The target is a sigma-54-dependent Fis family transcriptional regulator from Pedobacter jamesrossensis.

Target sequence: MNVFPISLPPLRNRKIDIPVLATYFLEKFAKKSNRNLTGFSKKAIGSMMAYNWPGNVRELEHLIERQVVMATGAIIKEIQIPNDANKITSKSVNMVKTISENERDHIFTVLELCNGKISGTNGAAKMLGVPATTLNSKIKKLGFAKKHVF

Starting minibinder: SLALLKELFQAAAIQIEARLRAMRQRRSAKKDDIEKAIKAFRELFTEWIEEADSEKEKRLFKKIFRRFLSRMAKAGFDPELIKKMMEIVDETQ

Here is the predicted structure of the unmutated complex.
């Protein structure tokens, strides 16, 4: 699929998309781990919508993956926001992006800005300064091509 | 505030919508998938109602969800699934 279903800029500016993405990641990781996870409580959703998501969609994905690993019941009732006090030390050493990770994150951000549109005047390919065929190849290589949403 | 509550209730409904859309993409509106979706909705909606701070909040939440489910029915989602979900909204205390 060439269209990413995520709308525009940082998650903090489009908070209504957070429940959509969180549900998608929950179902993806729960299926991979053969877990019976039903969804999120209202409190958990509220916590996710109140956070600023400095790492955007990638940060949300990693948080949900951790929540699936740590889940003890069918409903995730609380979301643990990463501790900012330890973030700088760990981030400066363990979170240095590889060139590939940086490219992936940049492409992801631009796709979000373009509502997943690849080609055309308002498409991600034009914004990234590459042919649409080149962008499609990069998306495929990066592994966020079409997956079933469960 | 009332606006914040509506935003949170909208987010809860969107969690359900995402699940319904995933079912349509799988081309698997099998009886088993429908039963699982109804069971999941019952568990979630019961949890959400139990989290409510007041009877006024519960009534507002149910009202928003009835409107949401009516919209999903008009959008062509499985009518029996939507009917069952509406029954759950009406019967949950």
């Amino acid at each position: 699929m060439n269209v990413f279903p995520i709308s525009l800029p940082p998650l903090r500016n489009r908070k209504i998309d957070i429940p959509v993405l969180a549900t998608y990641f929950l179902e993806k990781f729960a299926k991979k781990s053969n877990r019976n996870l039903t969804g999120f409580s209202k409190k958990a959703i509220g916590s996710m919508m109140a956070y600023n998501w400095p790492g955007n969609v990638r940060e949300l994905e990693h948080l949900i993956e951790r929540q699936v690993v740590m889940a003890t019941g069918a409903i995730i009732k609380e979301i643990q926001i990463p501790n900012d006090a330890n973030k700088i030390t760990s981030k400066s050493v363990n979170m240095v992006k590889t060139i590939s990770e940086n490219e992936r994150d940049h492409i992801f951000t631009v796709l979000e800005l373009c509502n997943g549109k690849i080609s055309g005047t308002n498409g991600a390919a034009k914004m990234l300064g590459v042919p649409a065929t080149t962008l499609n190849s990069k998306i495929k290589k990066l592994g966020f091509a079409k997956k079933h949403v469960f | 505030s009332l606006a914040l509550l509506k935003e949170l209730f909208q987010a809860a409904a969107i969690q359900i919508e995402a699940r319904l859309r995933a079912m349509r993409q799988r081309r698997s509106a099998k009886k088993d998938d429908i039963e699982k979706a109804i069971k999941a909705f019952r568990e979630l909606f019961t949890e959400w109602i139990e989290e409510a701070d007041s009877e006024k909040e519960k009534r507002l939440f149910k009202k928003i969800f009835r409107r949401f489910l009516s919209r999903m029915a008009k959008a062509g989602f499985d009518p029996e699934l939507i009917k069952k979900m509406m029954e759950i909204v009406d019967e949950t205390q």

Every structure and binding effect here is a computer prediction, not a measurement.

Problem. Each mutant is compared with the parent, the best binder so far, which at first is the starting design. What does A22→K/A40→S, in the binder's first and second helices, do?

Solution. It ranks worse and is dropped. In the parent, binder A22 has no steady contact with the target, and A40 only grazes target T38. The mutant adds a positive charge and a hydroxyl, but it cannot be placed on the target with confidence, so neither can be singled out.

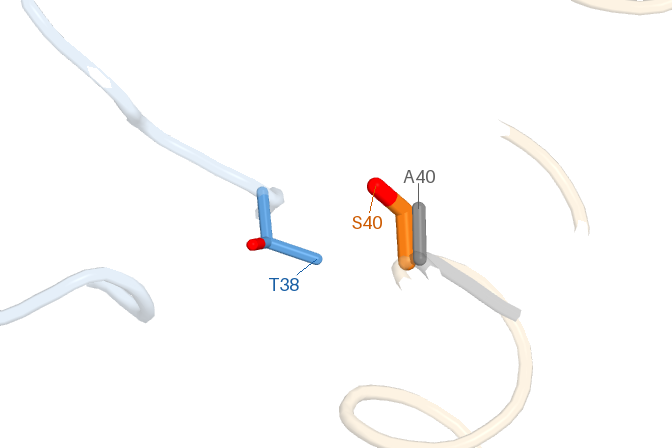
A40→S near target T38, mutant overlaid on parent, with the old side chain gray, the new one orange and target residues blue. Dashes in these pictures mark polar contacts in a single prediction; the text follows the consensus of the predictions, so the two can differ.

Problem. How does A18→I/L44→M/E47→K/E51→R, with one change in helix 1 and three in helix 2, fare?

Solution. Predicted binding is reduced, and the parent stays. Binder A18 skims target V20 and T23, while L44 rests on target T38, G39 and I75. Binder E47 forms a salt bridge with target K77, and E51 hydrogen-bonds to target S41 and the backbone of K42 and K43. The mutant has no reliable pose. Turning acids into bases beside these lysines plausibly causes repulsion, though the four changes cannot be separated.

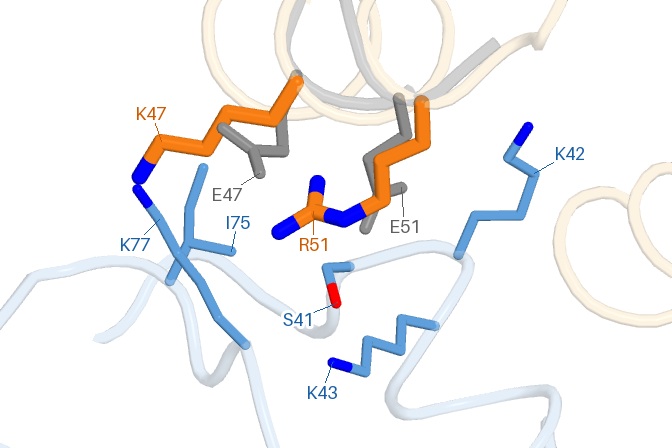
E47→K and E51→R, overlaid on the parent, near target S41, K42, K43, I75 and K77.

Problem. What follows from E47→S alone, in helix 2?

Solution. A large predicted gain, and this mutant becomes the parent. The glutamate lay against target S41, I75 and K77, whereas the short serine only brushes S41 and I75 and gives up the salt bridge. Elsewhere, binder D53 gains a salt bridge with target K42, L44 loses its packing on target T38, and E51 loses its hydrogen bond to target S41. A smaller side chain may let the helix settle more favorably. An individual salt bridge is not always worth keeping.

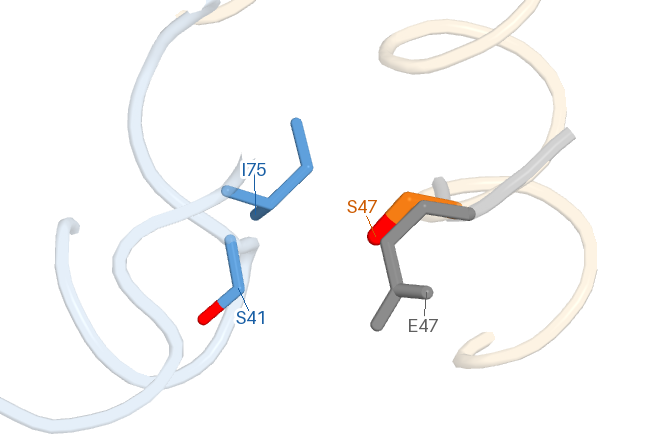
E47→S beside target S41 and I75, with the two binders overlaid.

Problem. Does Q25→R, in helix 1, matter?

Solution. Yes, the mutant is less likely to bind, by the model, and is set aside. Neither the glutamine nor the positively charged arginine touches the target steadily, so the contacts leave this loss unexplained.

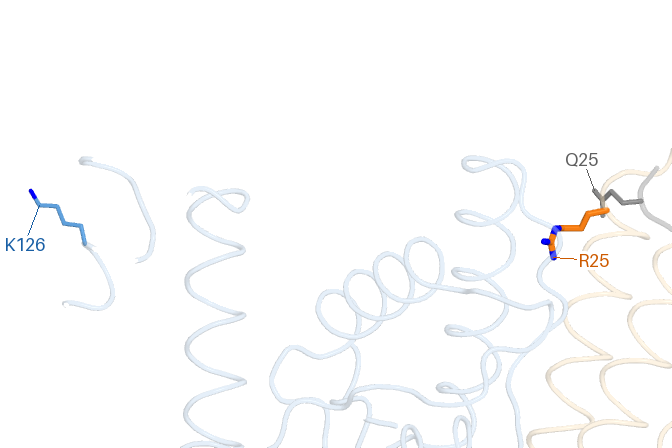
Q25→R, shown with target K126.

Problem. E7→L/A12→L puts two leucines in helix 1. What is the result?

Solution. The modelled interface improves, and both are carried forward. Binder E7 had only a light touch on target M49, but L7 packs against both I16 and M49. Binder Q10 also comes to rest on target I16, while E51 stops packing on target S41. Position 12 has no steady contact before or after. A hydrophobic side chain meeting a hydrophobic patch is the likely explanation, although L12 could help indirectly, since leucine suits a helix.

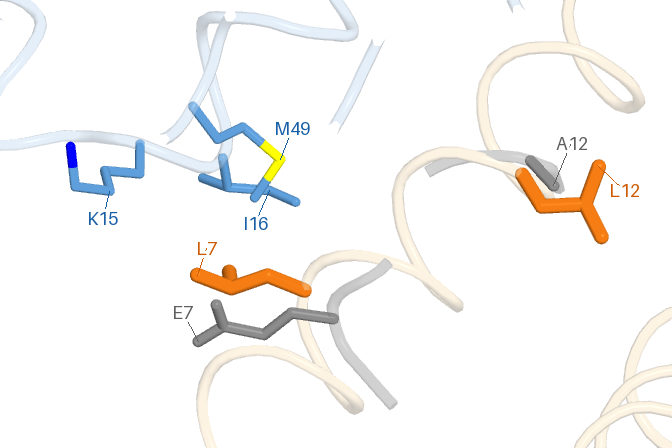
E7→L and A12→L with target K15, I16 and M49.

Problem. How does R19→I, in helix 1, compare with the parent?

Solution. It ranks far worse and is not kept. Binder R19 hydrogen-bonds to the backbone of target L37 and T38. Isoleucine has no side-chain donor and simply leans on T38. New packing appears, of binder L44 on target I75 and binder F61 on target K42, but in this parent it apparently does not make up for the lost hydrogen bonds.

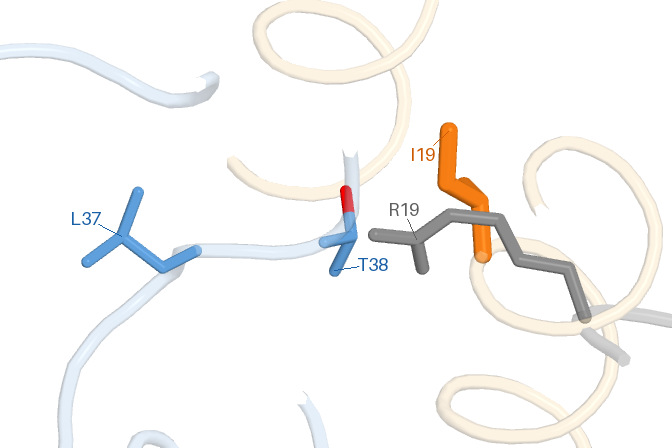
R19→I beside target L37 and T38.

Problem. What happens with I14→S/E43→Q, in helices 1 and 2?

Solution. The modelled interface deteriorates sharply, so the parent stands. Binder I14 covers target I16, P19 and V20, whereas the small, polar serine scarcely reaches V20. At binder position 43, glutamate and glutamine make the same faint contact with target T38, A74 and I75. Lost hydrophobic packing is the likelier cause, though removing the charge may also count.

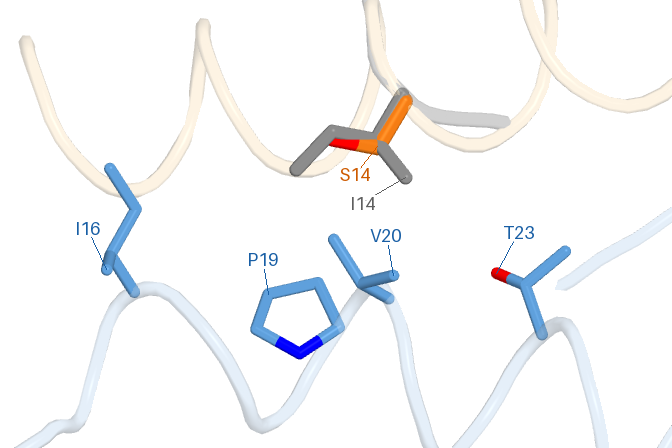
I14→S facing target I16, P19, V20 and T23.

Problem. Consider A40→G/E57→R, in helices 2 and 3. Which way does the prediction move?

Solution. Predicted binding is greatly reduced, and the mutant is discarded. In the parent, binder A40 packs on target T38, and E57 forms a salt bridge with target K42. No trustworthy pose emerges for the mutant. Arginine would set like charges together, while glycine removes a methyl group and tends to loosen a helix. Either or both could be responsible.

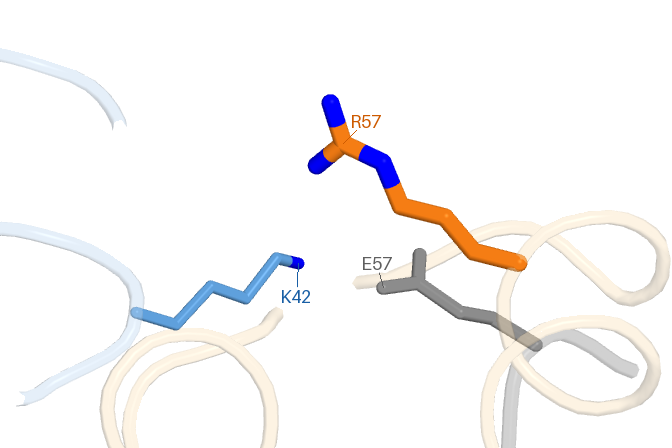
E57→R near target K42, overlaid on the parent.

Problem. What is expected of L7→I/A18→E/E43→R/E51→R, spread over helices 1 and 2?

Solution. A large predicted loss, which leaves the parent in place. Binder L7 sits on target I16 and M49, A18 lies just within reach of target T23 and E27, E43 grazes target T38, A74 and I75, and E51 hydrogen-bonds with target K42. The mutant's placement is uncertain. Its E18 could be repelled by target E27, and its R51 by target K42. Both mutants carrying R51 have lost ground, but neither isolates it.

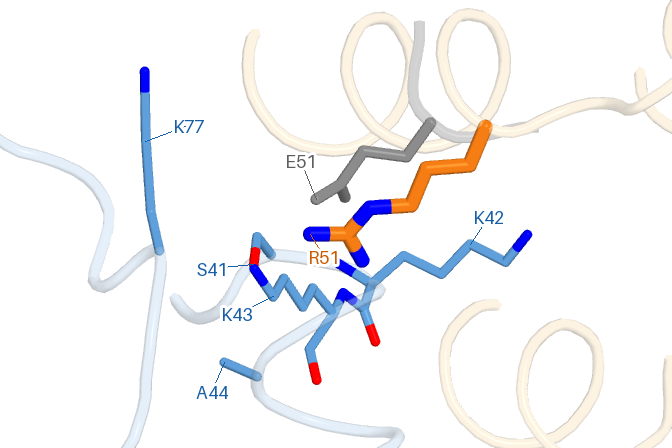
E51→R, overlaid on the parent, near target S41, K42, K43, A44 and K77.

Problem. How does helix 2 respond to L44→M/W48→E?

Solution. The mutant is much less likely to bind, by the model, and is dropped. Binder L44 rests on target G39. Binder W48 does two jobs, hydrogen-bonding to the backbone of target F40 and packing against S41, K42 and I45. Glutamate offers neither the broad ring nor its NH donor, which may explain why no confident pose is found, though M44 could contribute.

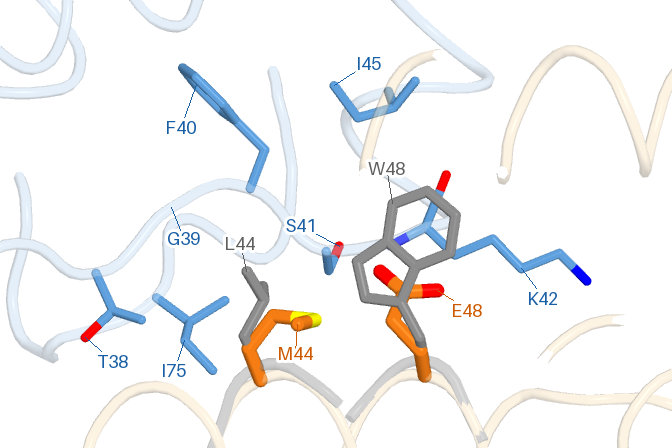
L44→M and W48→E, overlaid on the parent, near target T38, G39, F40, S41, K42, I45 and I75.

Problem. L8→I/E43→G/W48→M/D53→S alters helix 1, helix 2 and the loop after it. Where does it rank?

Solution. Far worse than the parent, which is retained. There, binder L8, W48 and D53 all meet target K42, the first two by packing and the last by a salt bridge, while E43 is peripheral. The mutant cannot be positioned reliably. Methionine is hydrophobic but cannot supply tryptophan's hydrogen bond, and serine lacks aspartate's charge. Weakening several contacts around one lysine may be too much, though no single cause is established.

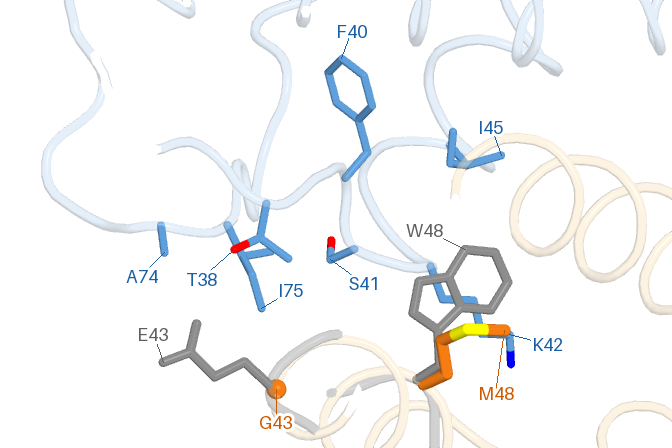
E43→G and W48→M, overlaid on the parent, near target T38, F40, K42, I45 and I75.

Problem. A3→E/A40→S/E43→D/T92→V alters both ends of the binder and helix 2. What is the effect?

Solution. Predicted binding is improved, and all four changes enter the parent. Binder positions 3 and 92 make no steady contact in either form. S40 touches target T38 more lightly than the alanine did. D43 keeps the negative charge on a shorter side chain and brushes only target I75, no longer T38 or A74. These contacts do not account for the gain. They do show, together with the outcome, that S40 can be tolerated, despite its presence in the first mutant.

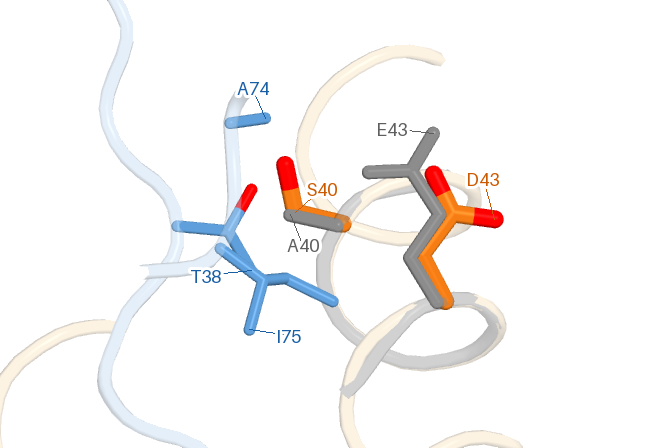
A40→S and E43→D with target T38, A74 and I75.

Problem. What does R19→I/K83→R, in helices 1 and 4, do to this parent?

Solution. The mutant ranks better and becomes the parent. Binder R19 again gives up its hydrogen bonds to the backbone of target L37 and T38, and I19 only just touches T38. Binder D43 now packs on target I75, while L44 loses its packing on target G39. Position 83 has no steady contact as lysine or arginine.

The contacts do not explain why R19→I was so costly earlier yet accompanies a gain here. The four intervening changes or R83 may alter its effect, so a result in one parent need not transfer to another.

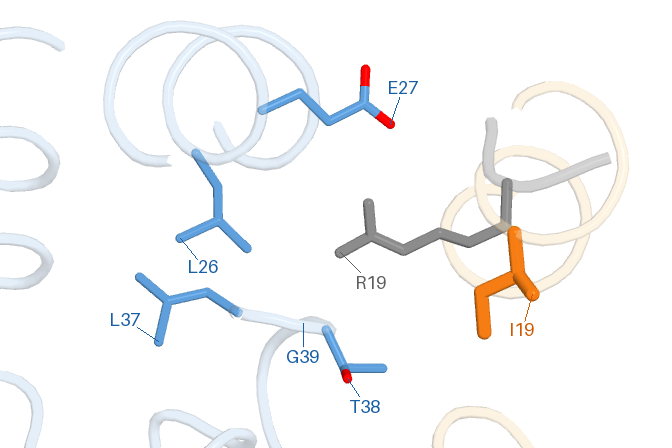
R19→I with target L26, E27, L37, T38 and G39.

Problem. How does L4→E/A18→L, both in helix 1, turn out?

Solution. It is a predicted loss and is not carried forward. Binder L4 grazes target M49, a contact the glutamate lacks. Binder A18 skims target T23 and E27, while the larger leucine presses on E27. Binder L8 gains packing on target M49 and L44 on target T38, but I14 loses it on target P19 and D43 on target I75. Extra bulk against a charged residue may shift the helix, although E4 could also be the cause.

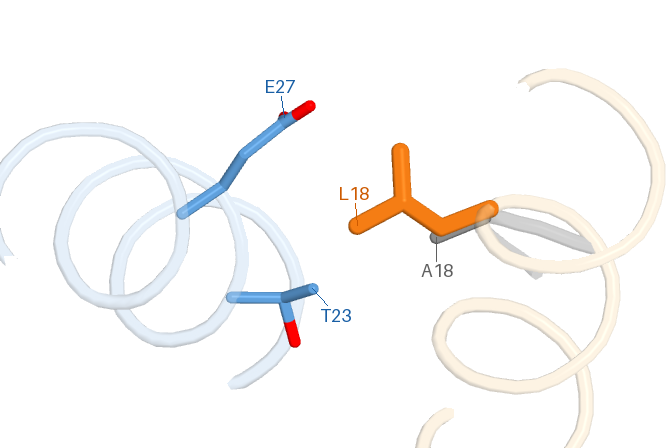
A18→L beside target T23 and E27, with the two binders overlaid.

Problem. What difference does K84→R, in helix 4, make?

Solution. Predicted binding is essentially unchanged, and the parent stays. Both side chains are positive and neither has a steady target contact, which fits a neutral result.

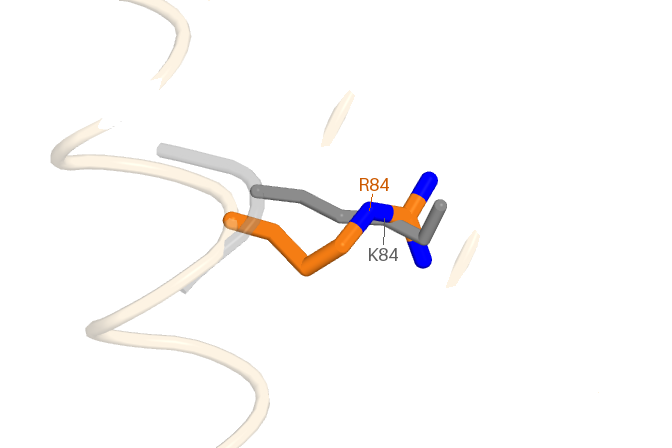
K84→R, with no target residue close enough to be drawn.

The best design overall carries A3→E/E7→L/A12→L/R19→I/A40→S/E43→D/E47→S/K83→R/T92→V. It ranks far better than the start, and its interface is predicted with confidence.

Final minibinder: SLELLKLLFQALAIQIEAILRAMRQRRSAKKDDIEKAIKSFRDLFTSWIEEADSEKEKRLFKKIFRRFLSRMAKAGFDPELIRKMMEIVDEVQ

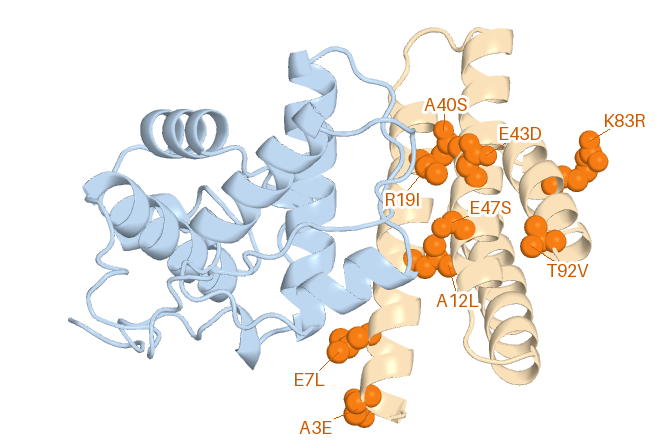
The whole final complex, with the target pale blue, the binder pale orange and side chains that differ from the start as orange spheres.

The predictions favor a binder whose first helix covers the target's hydrophobic patch. In the final model, binder L7 lies on target I16 and M49, A11 on P19 and I45, and I14 on P19, V20 and T23, with Q10 also against I16. Positions 7 and 14 appear to need sizeable nonpolar side chains.

They also favor hydrogen-bond donors at binder Q15 and W48, both of which reach the backbone of target F40, with the tryptophan ring packed against S41, K42 and I45. Target K42 is best surrounded by binder L8 and the acids E51, D53 and E57, the last two forming salt bridges. Nearby, binder S40 hydrogen-bonds to target T38, and D43 and L44 rest on target I75. At binder position 47, a small serine in place of glutamate gives the clearest gain from a single change.

The predictions argue against putting positive charges near target K42, replacing binder W48, making I14 small and polar, or enlarging A18, although each was tried only alongside other changes. They also disfavor arginine at binder position 25, for reasons the contacts do not reveal, and favor isoleucine at position 19 only in the right sequence context.